The bacterial ribosome maturation factor RimM poses a mixed chemical problem. This site combines exposed backbone, hydrophobic side chains and scattered acidic residues, so a binder has to cover nonpolar surface while satisfying the polar groups it takes out of water.

Target sequence: MVVMGKVVGAQGIQGWVKVQAFTEYLDSLLDYSTWYVGNEQSWRPLEVLEANVHGGKVLIAKLQGIVDRTAAEKCKGLLIAVPRDSLPEQQEGEYYWSDLIGLSVENLAGEKFGTVDSLLETGANDVLVVKGEGGETLMPFIASVIRQVDLQNKLIRVDWQADYLK

Starting minibinder, 69 residues: HHYRKARIALPAGAWRAWYKAAARRFLELNPEITPDIEERFARYMRRQKPRISEEDLELALEMLREALQ

This is the structural model for those sequences.
Amino acid sequence: MVVMGKVVGAQGIQGWVKVQAFTEYLDSLLDYSTWYVGNEQSWRPLEVLEANVHGGKVLIAKLQGIVDRTAAEKCKGLLIAVPRDSLPEQQEGEYYWSDLIGLSVENLAGEKFGTVDSLLETGANDVLVVKGEGGETLMPFIASVIRQVDLQNKLIRVDWQADYLK
Amino acid sequence: HHYRKARIALPAGAWRAWYKAAARRFLELNPEITPDIEERFARYMRRQKPRISEEDLELALEMLREALQ
């Protein structure tokens, strides 16, 4: 399962929920007819009866079985996920965060920086948090630094200088 | 929260955004604010980018000062 958003409250009195999307584009979740609602221990599949962007900032959705404001409010804080197999194929130069986490990171000389632990969002481009024996290294996800992303071999090649002074 | 996509790009301000992220991350990892915090951050930045120029280091320090406000 890939988490793509979170219910943040109710919209109106007819059971619509407000959803904070974690996707790059607010409307990416609208491509999915079934949302898995819950937490990482328990997912409930709900059909999306209707959904759209509200106010340019959040999604609103009418989900099967959520019929009034009380039911919608009870969904507050629940996560929204889709099966990984339902994700679109990757575009050139685009990668899901979940596919980058865990990859090994080496520079062009073969020096090891560790593995991708997480990413930081900056508003411009993302930043890899790479953890290794010597601590963490922050690397911007831009073409001058990221030379190859090899998902099959679980490797990212970077143009980055190792700390030779330790 | 793994649905997000990262795109390899050369956006304007990419390095400025990186210095800003480094300052925020440094403060997250070092919550105690001491009188020598700028020296501590400079050492952190030299570990991240060993050949950082003095000009770029000053930009990074500006980002730290903004984050401390």

All structures and outcomes here are predictions from a structural model, and none has been measured.

At the start, a short binder strand and its flanking loops pair with the target backbone at G93, Y95, W97 and A143. The binder's first helix lies across target L138, P140 and I142, and its second reaches target E136.

## Design 1

H2Y, A6F and R51G on the target: a probable wash. In the binder strand, F6 keeps the backbone bond to target Y95 and adds packing against target W97 and L119. However, binder R4 stops packing against that tryptophan, Y2 trades a hydrogen bond with target S98 for contact with target V3, and G51 gives up a glancing contact. Gains and losses may cancel, and the start remains the working design.

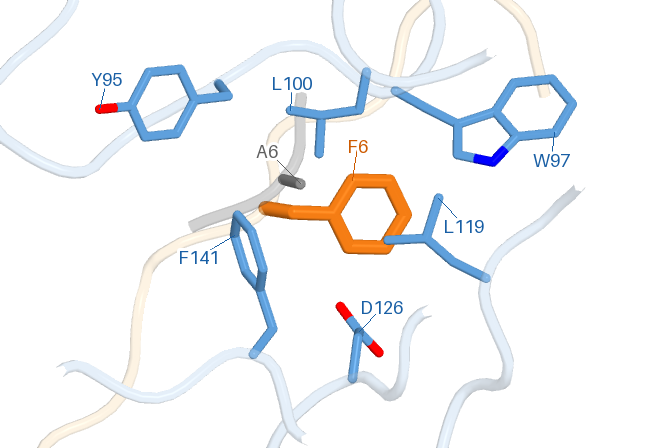
A6F beside target Y95, W97, L119 and F141, with the old side chain gray, the new one orange and target residues blue. Throughout, dashed lines are the polar contacts of just the one model drawn; the description keeps to bonds found in a majority of the models.

## Design 2

The predicted interaction between the target and the K5R, R25N variant suffers. Before the edits, binder K5 rests against target Y96, and R25, in the first helix, forms a salt bridge with target E136. Asparagine cannot supply that charge, but the variant has no reliable pose, and neither edit can be singled out.

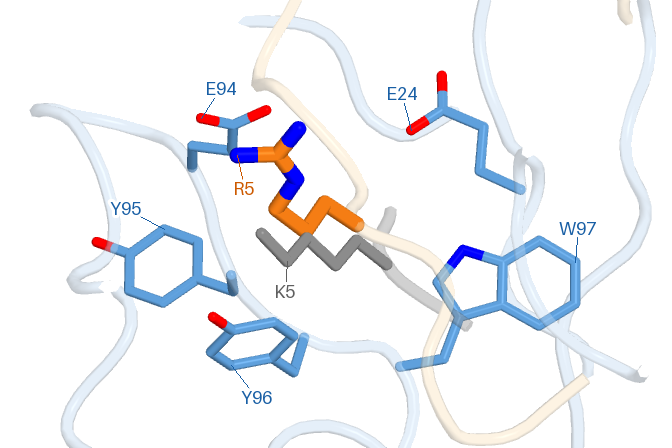
K5R near target E94, Y95 and Y96.

## Design 3

The expected effect of W18Y on affinity is beneficial. In the first helix, tyrosine keeps tryptophan's contacts with target V127, L138, P140 and W160, still hydrogen-bonds to the L138 backbone, and adds target M139. Binder K49 also gains contact with target W160. The smaller ring probably fits this hydrophobic patch better while still offering a donor. W18Y is carried forward.

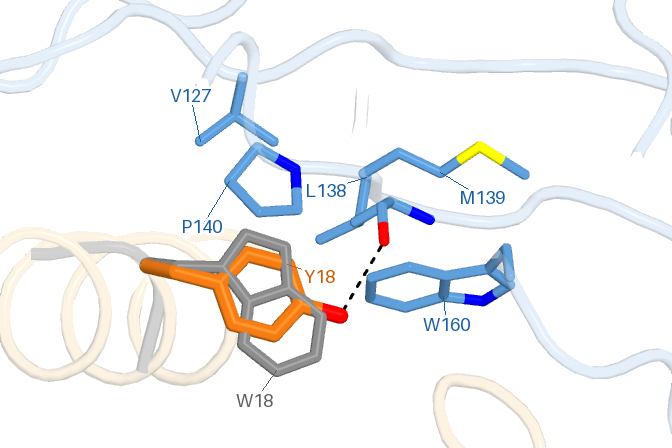
W18Y among target V127, L138, M139, P140 and W160.

## Design 4

With A9F, P11Y and W15H in place, the target is predicted to be engaged far worse than by the working design. Binder W15 sits against target P140, I142, V145 and W160; the smaller, more polar histidine leaves that patch, and the pose shifts. In the loop, F9 adds packing with target A124 and N125, while Y11 only grazes the target. Losing tryptophan is a plausible cause, though it is not isolated.

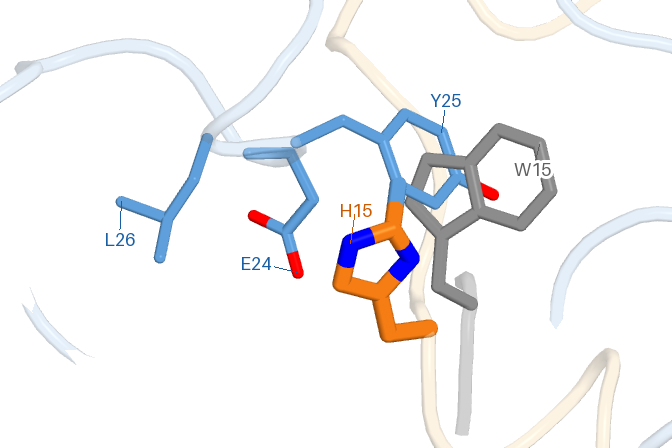
W15H with target E24, Y25 and L26.

## Design 5

According to the prediction, H2Y, A9S and E32R make the binder no better or worse at holding the target. Among these loop residues, Y2 again exchanges target S98 for V3, S9 adds a hydrogen bond to target N125, and position 32 stays out of contact. The new bond may simply offset those lost. None of the edits is kept.

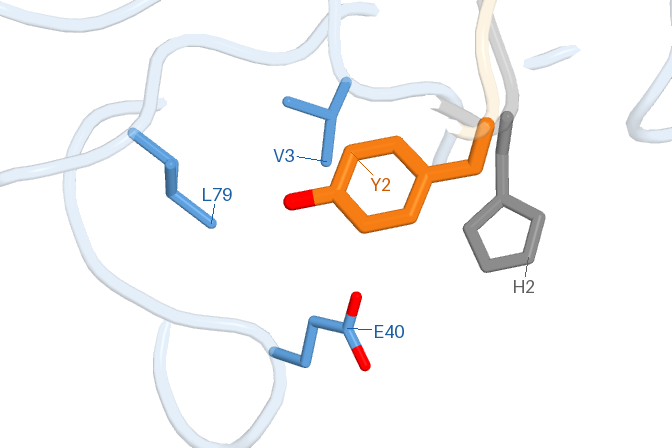
H2Y near target V3, E40 and L79.

## Design 6

The interface with R7Y, A12Q and Y18W is likely worse than that of the working design. In the strand, Y7 bonds to target E94 but loses the backbone bond to target N125, while Q12 makes no lasting contact. W18 gives up target M139, and binder K49 leaves target W160. This mirrors design 3, so the reversion probably contributes.

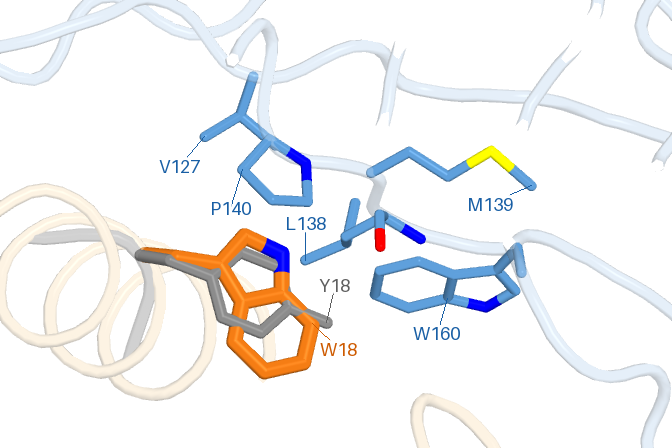
Y18W among target V127, L138, M139 and W160.

## Design 7

Q48Y and S53L on the target: a large predicted impairment. Binder Q48, in the second helix, hydrogen-bonds to the backbone of target E136 and L138, whereas S53 has no steady partner. A bulky ring may not fit so close to that backbone, but the model finds no dependable pose to confirm this.

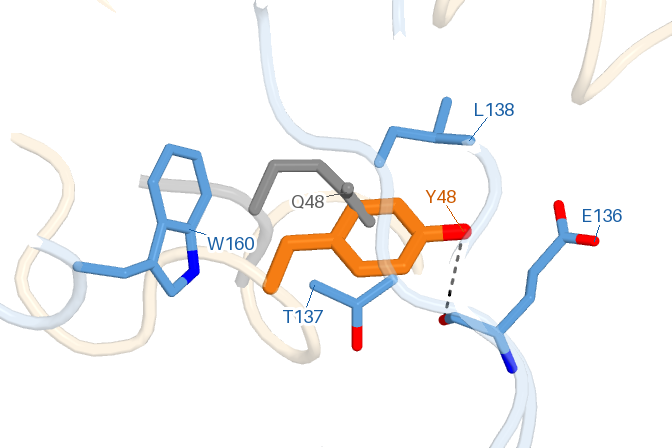
Q48Y beside target E136, T137, L138 and W160.

## Design 8

The modelled interaction between the target and the I8V variant is essentially unaffected. The shorter loop residue loses target Y95 and I146 but keeps F141, I142, A143 and the backbone bond to G93. Those remaining contacts appear sufficient. The working design retains I8.

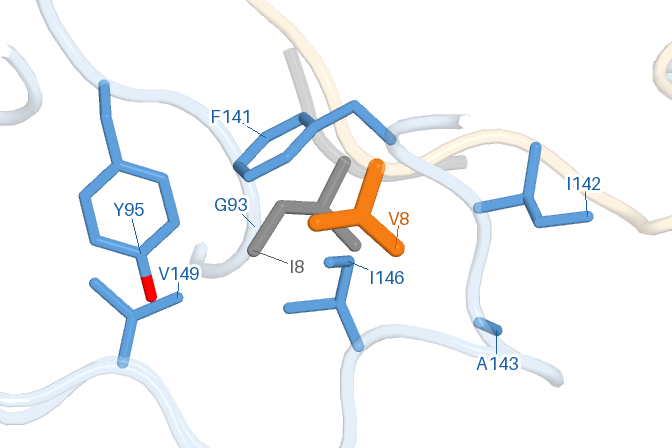
I8V among target G93, Y95, F141 and I146.

## Design 9

The computed effect of D56T on affinity is detrimental. Neither residue at this position in the third helix makes steady contact with the target. Elsewhere, binder H2 loses a backbone bond to target S98, but the contacts do not clearly explain the result.

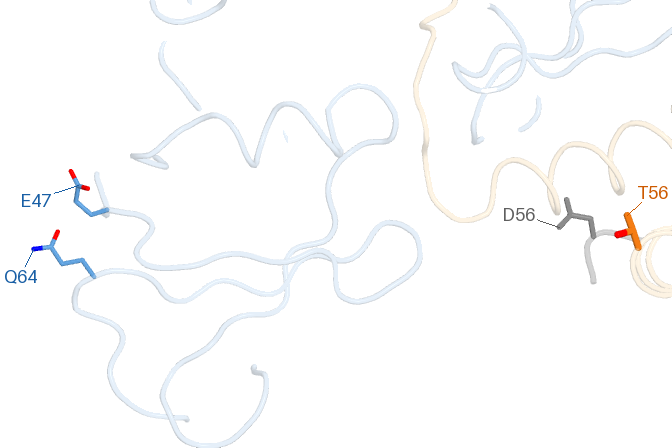
D56T with target E47 and Q64.

## Design 10

With R16H, R25D and R47K in place, predicted engagement is far worse than with the working design. Binder R16 and R47 have little or no target contact beforehand, while R25 pairs with target E136. Aspartate would turn that attraction into repulsion, a reasonable suspicion given the chemistry, although no trustworthy pose emerges.

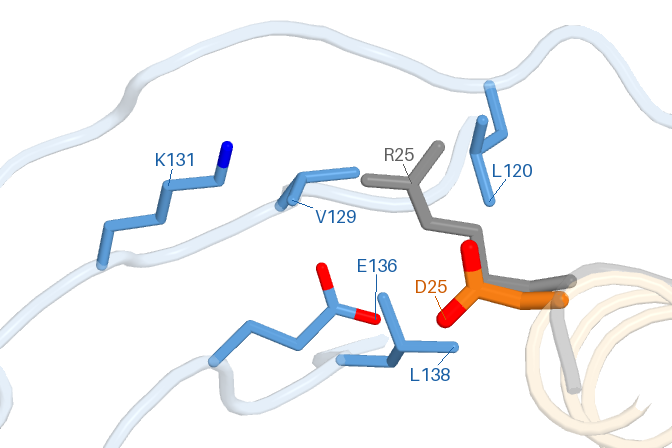
R25D near target L120, K131, E136 and L138.

## Design 11

According to the prediction, R16Y, A17H and Q48T make the binder better at holding the target. The pose shifts, and two nearly idle positions in the first helix join the interface: Y16 meets target V3, F22 and L79, while H17 touches target A124 and bonds to the V3 backbone. The shorter T48 keeps hydrogen bonds to target L138 and W160 but loses the one to E136. New salt bridges join binder K20 to target E40 and binder D56 to target K57. Broader coverage may explain the gain, and all three edits are carried forward.

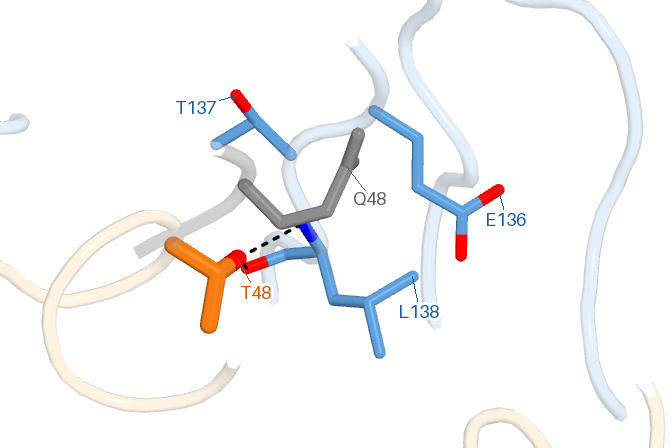
Q48T beside target E136, T137 and L138.

## Design 12

The interface with P50R and R51L is likely worse than that of the working design. Binder P50 rests against target D163, whereas R50 only brushes that loop despite its complementary charge. L51 preserves the contact with target Q161. Proline's rigidity may help position this binder loop.

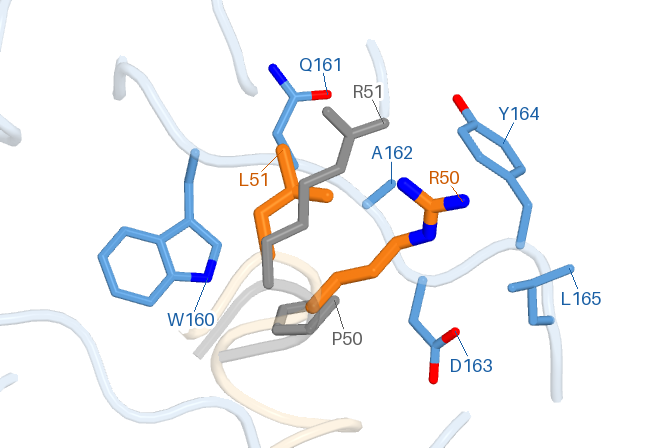
P50R and R51L near target Q161, A162, D163 and Y164.

## Design 13

L10D and R51G on the target: a probable improvement. Binder D10 loses leucine's contact with target Q90, stays against A143, and adds hydrogen bonds to the side chain and backbone of target S144. G51 largely releases target Q161, which binder P50 picks up. A carboxylate plausibly suits the donors of the serine loop, though glycine's flexibility may also help. Both edits are carried forward.

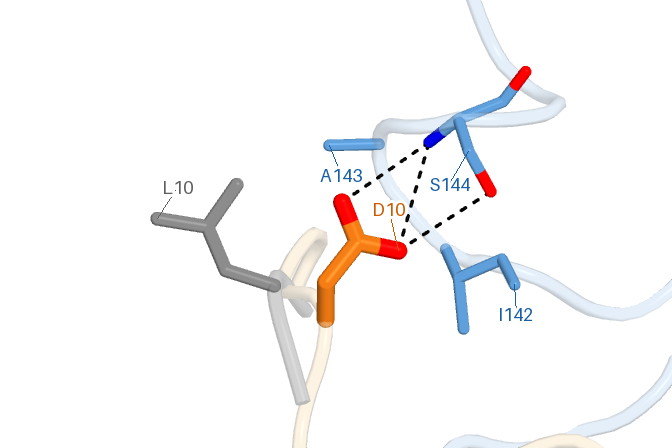
L10D beside target I142, A143 and S144.

## Design 14

The predicted interaction between the target and the Y18W, Y44N, R47S variant suffers badly. W18 again loses target M139. In the second helix, N44 drops tyrosine's hydrogen bond to target E136 and its packing against L138, while binder D10 and T48 each lose a hydrogen bond. A new bond from S47 to target D163 apparently cannot compensate.

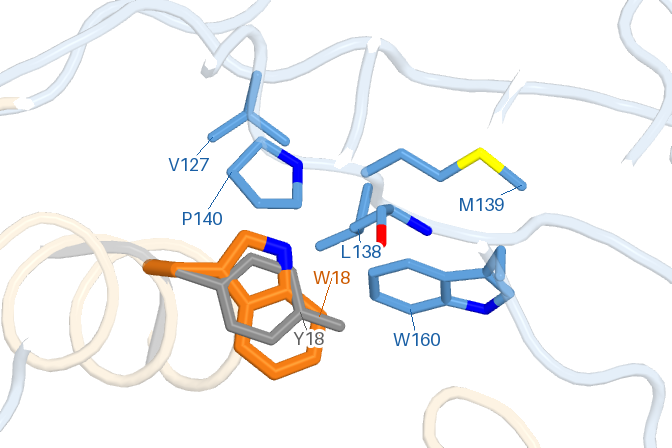
Y18W with target L138, M139, P140 and W160.

## Design 15

The expected effect of R25L on affinity is detrimental. Leucine preserves the packing against target L120 and L138 and removes a positive charge close to target K131, but forfeits the salt bridge to E136. Because the edit stands alone, it suggests that this bridge is worth more than the nearby repulsion costs.

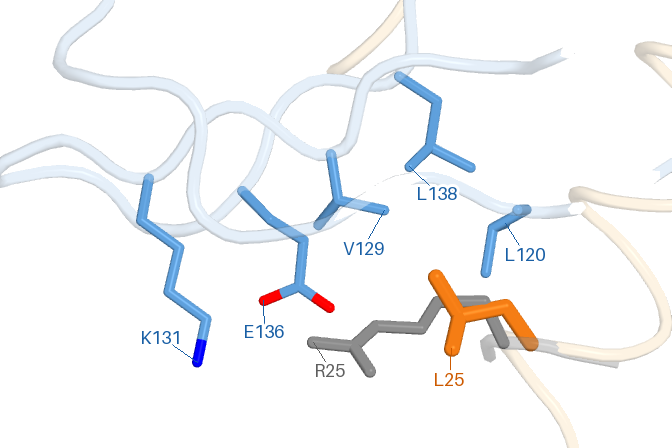
R25L among target L120, K131, E136 and L138.

## Design 16

With H2P, Y44F and T48Q in place, modelled engagement is worse than with the working design. P2, which has no backbone NH, loses the bonds to target S98. F44, without a hydroxyl, loses target E136 and loosens against L138. Q48 regains its bond to the target E136 backbone, seemingly too little to cover those losses.

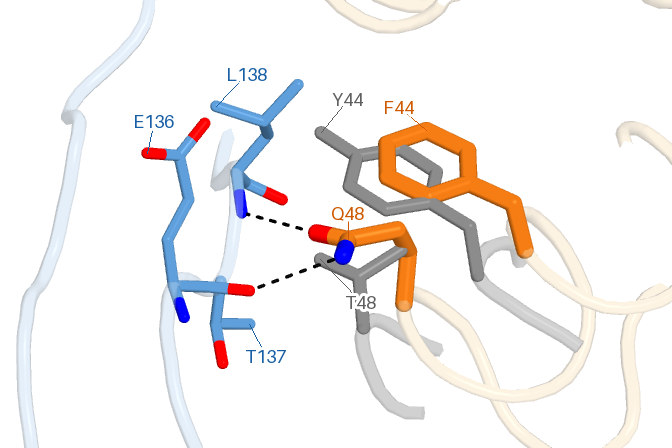
T48Q and Y44F beside target E136, T137 and L138.

## Design 17

According to the prediction, Y18F and R25A make the binder far worse at holding the target. F18 keeps tyrosine's packing but cannot bond to the target L138 backbone. A25 loses the salt bridge to target E136 and most of its packing, and binder Y44 and D10 also lose hydrogen bonds. Hydrophobic coverage alone seems insufficient along this target strand.

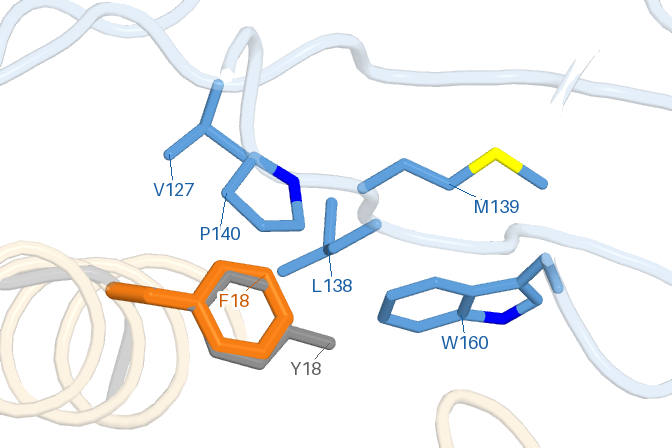
Y18F among target V127, L138, M139 and P140.

## Design 18

The interface with Y18T, T48Y and K49W is likely far worse than that of the working design. The small T18 retains only target P140, and neither it nor Y48 bonds to the target L138 backbone. W49 adds packing against L138, but probably cannot replace the missing ring and hydrogen bonds.

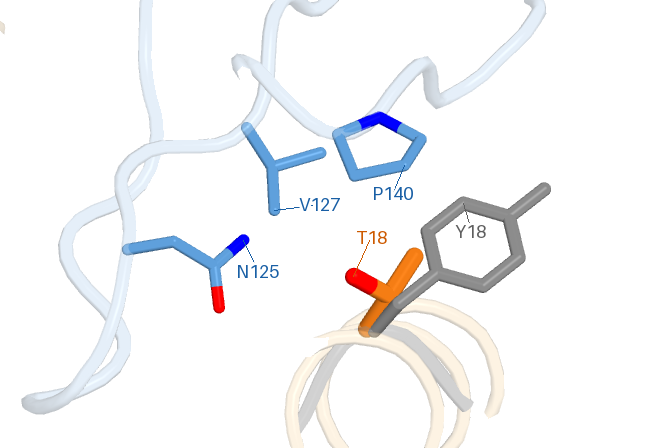
Y18T near target N125, V127 and P140.

## What the predictions favor

Design 13 is the best overall and is predicted to be far better than the start. It carries L10D, R16Y, A17H, W18Y, Q48T and R51G. Its interface is modelled with confidence, although the Y16 contacts and new salt bridges of design 11 do not persist.

Final sequence: HHYRKARIADPAGAWYHYYKAAARRFLELNPEITPDIEERFARYMRRTKPGISEEDLELALEMLREALQ

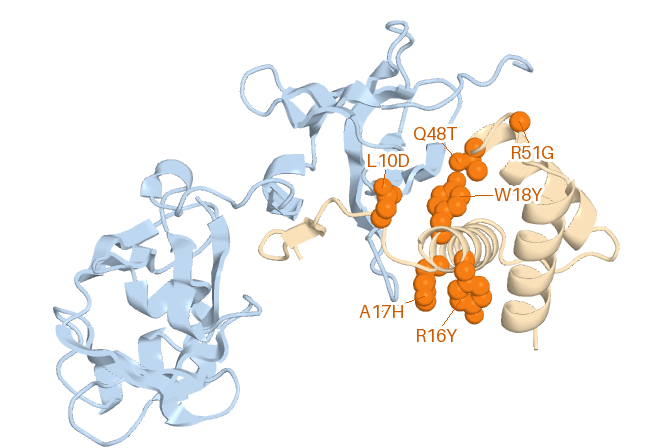
The final complex, with the target pale blue, the binder pale orange and side chains that differ from the start as orange spheres.

The predictions favor a binder that pairs with the target backbone through residues 2 to 9 and sets two aromatic rings beside target P140 and W160. Tryptophan suits position 15, and tyrosine, which both packs and donates a hydrogen bond, suits position 18. Target E136 is best served by arginine at binder position 25 and tyrosine at 44. With less certainty, since these edits come in groups, the model prefers aspartate at 10, a compact polar residue at 48 and proline at 50. Position 8 accepts isoleucine or valine.

The predictions argue against removing the positive charge at 25, placing small or more polar residues in the aromatic positions, or putting a bulky ring at 48. Above all, they favor packing that preserves the polar bonds to target E136 and the L138 backbone.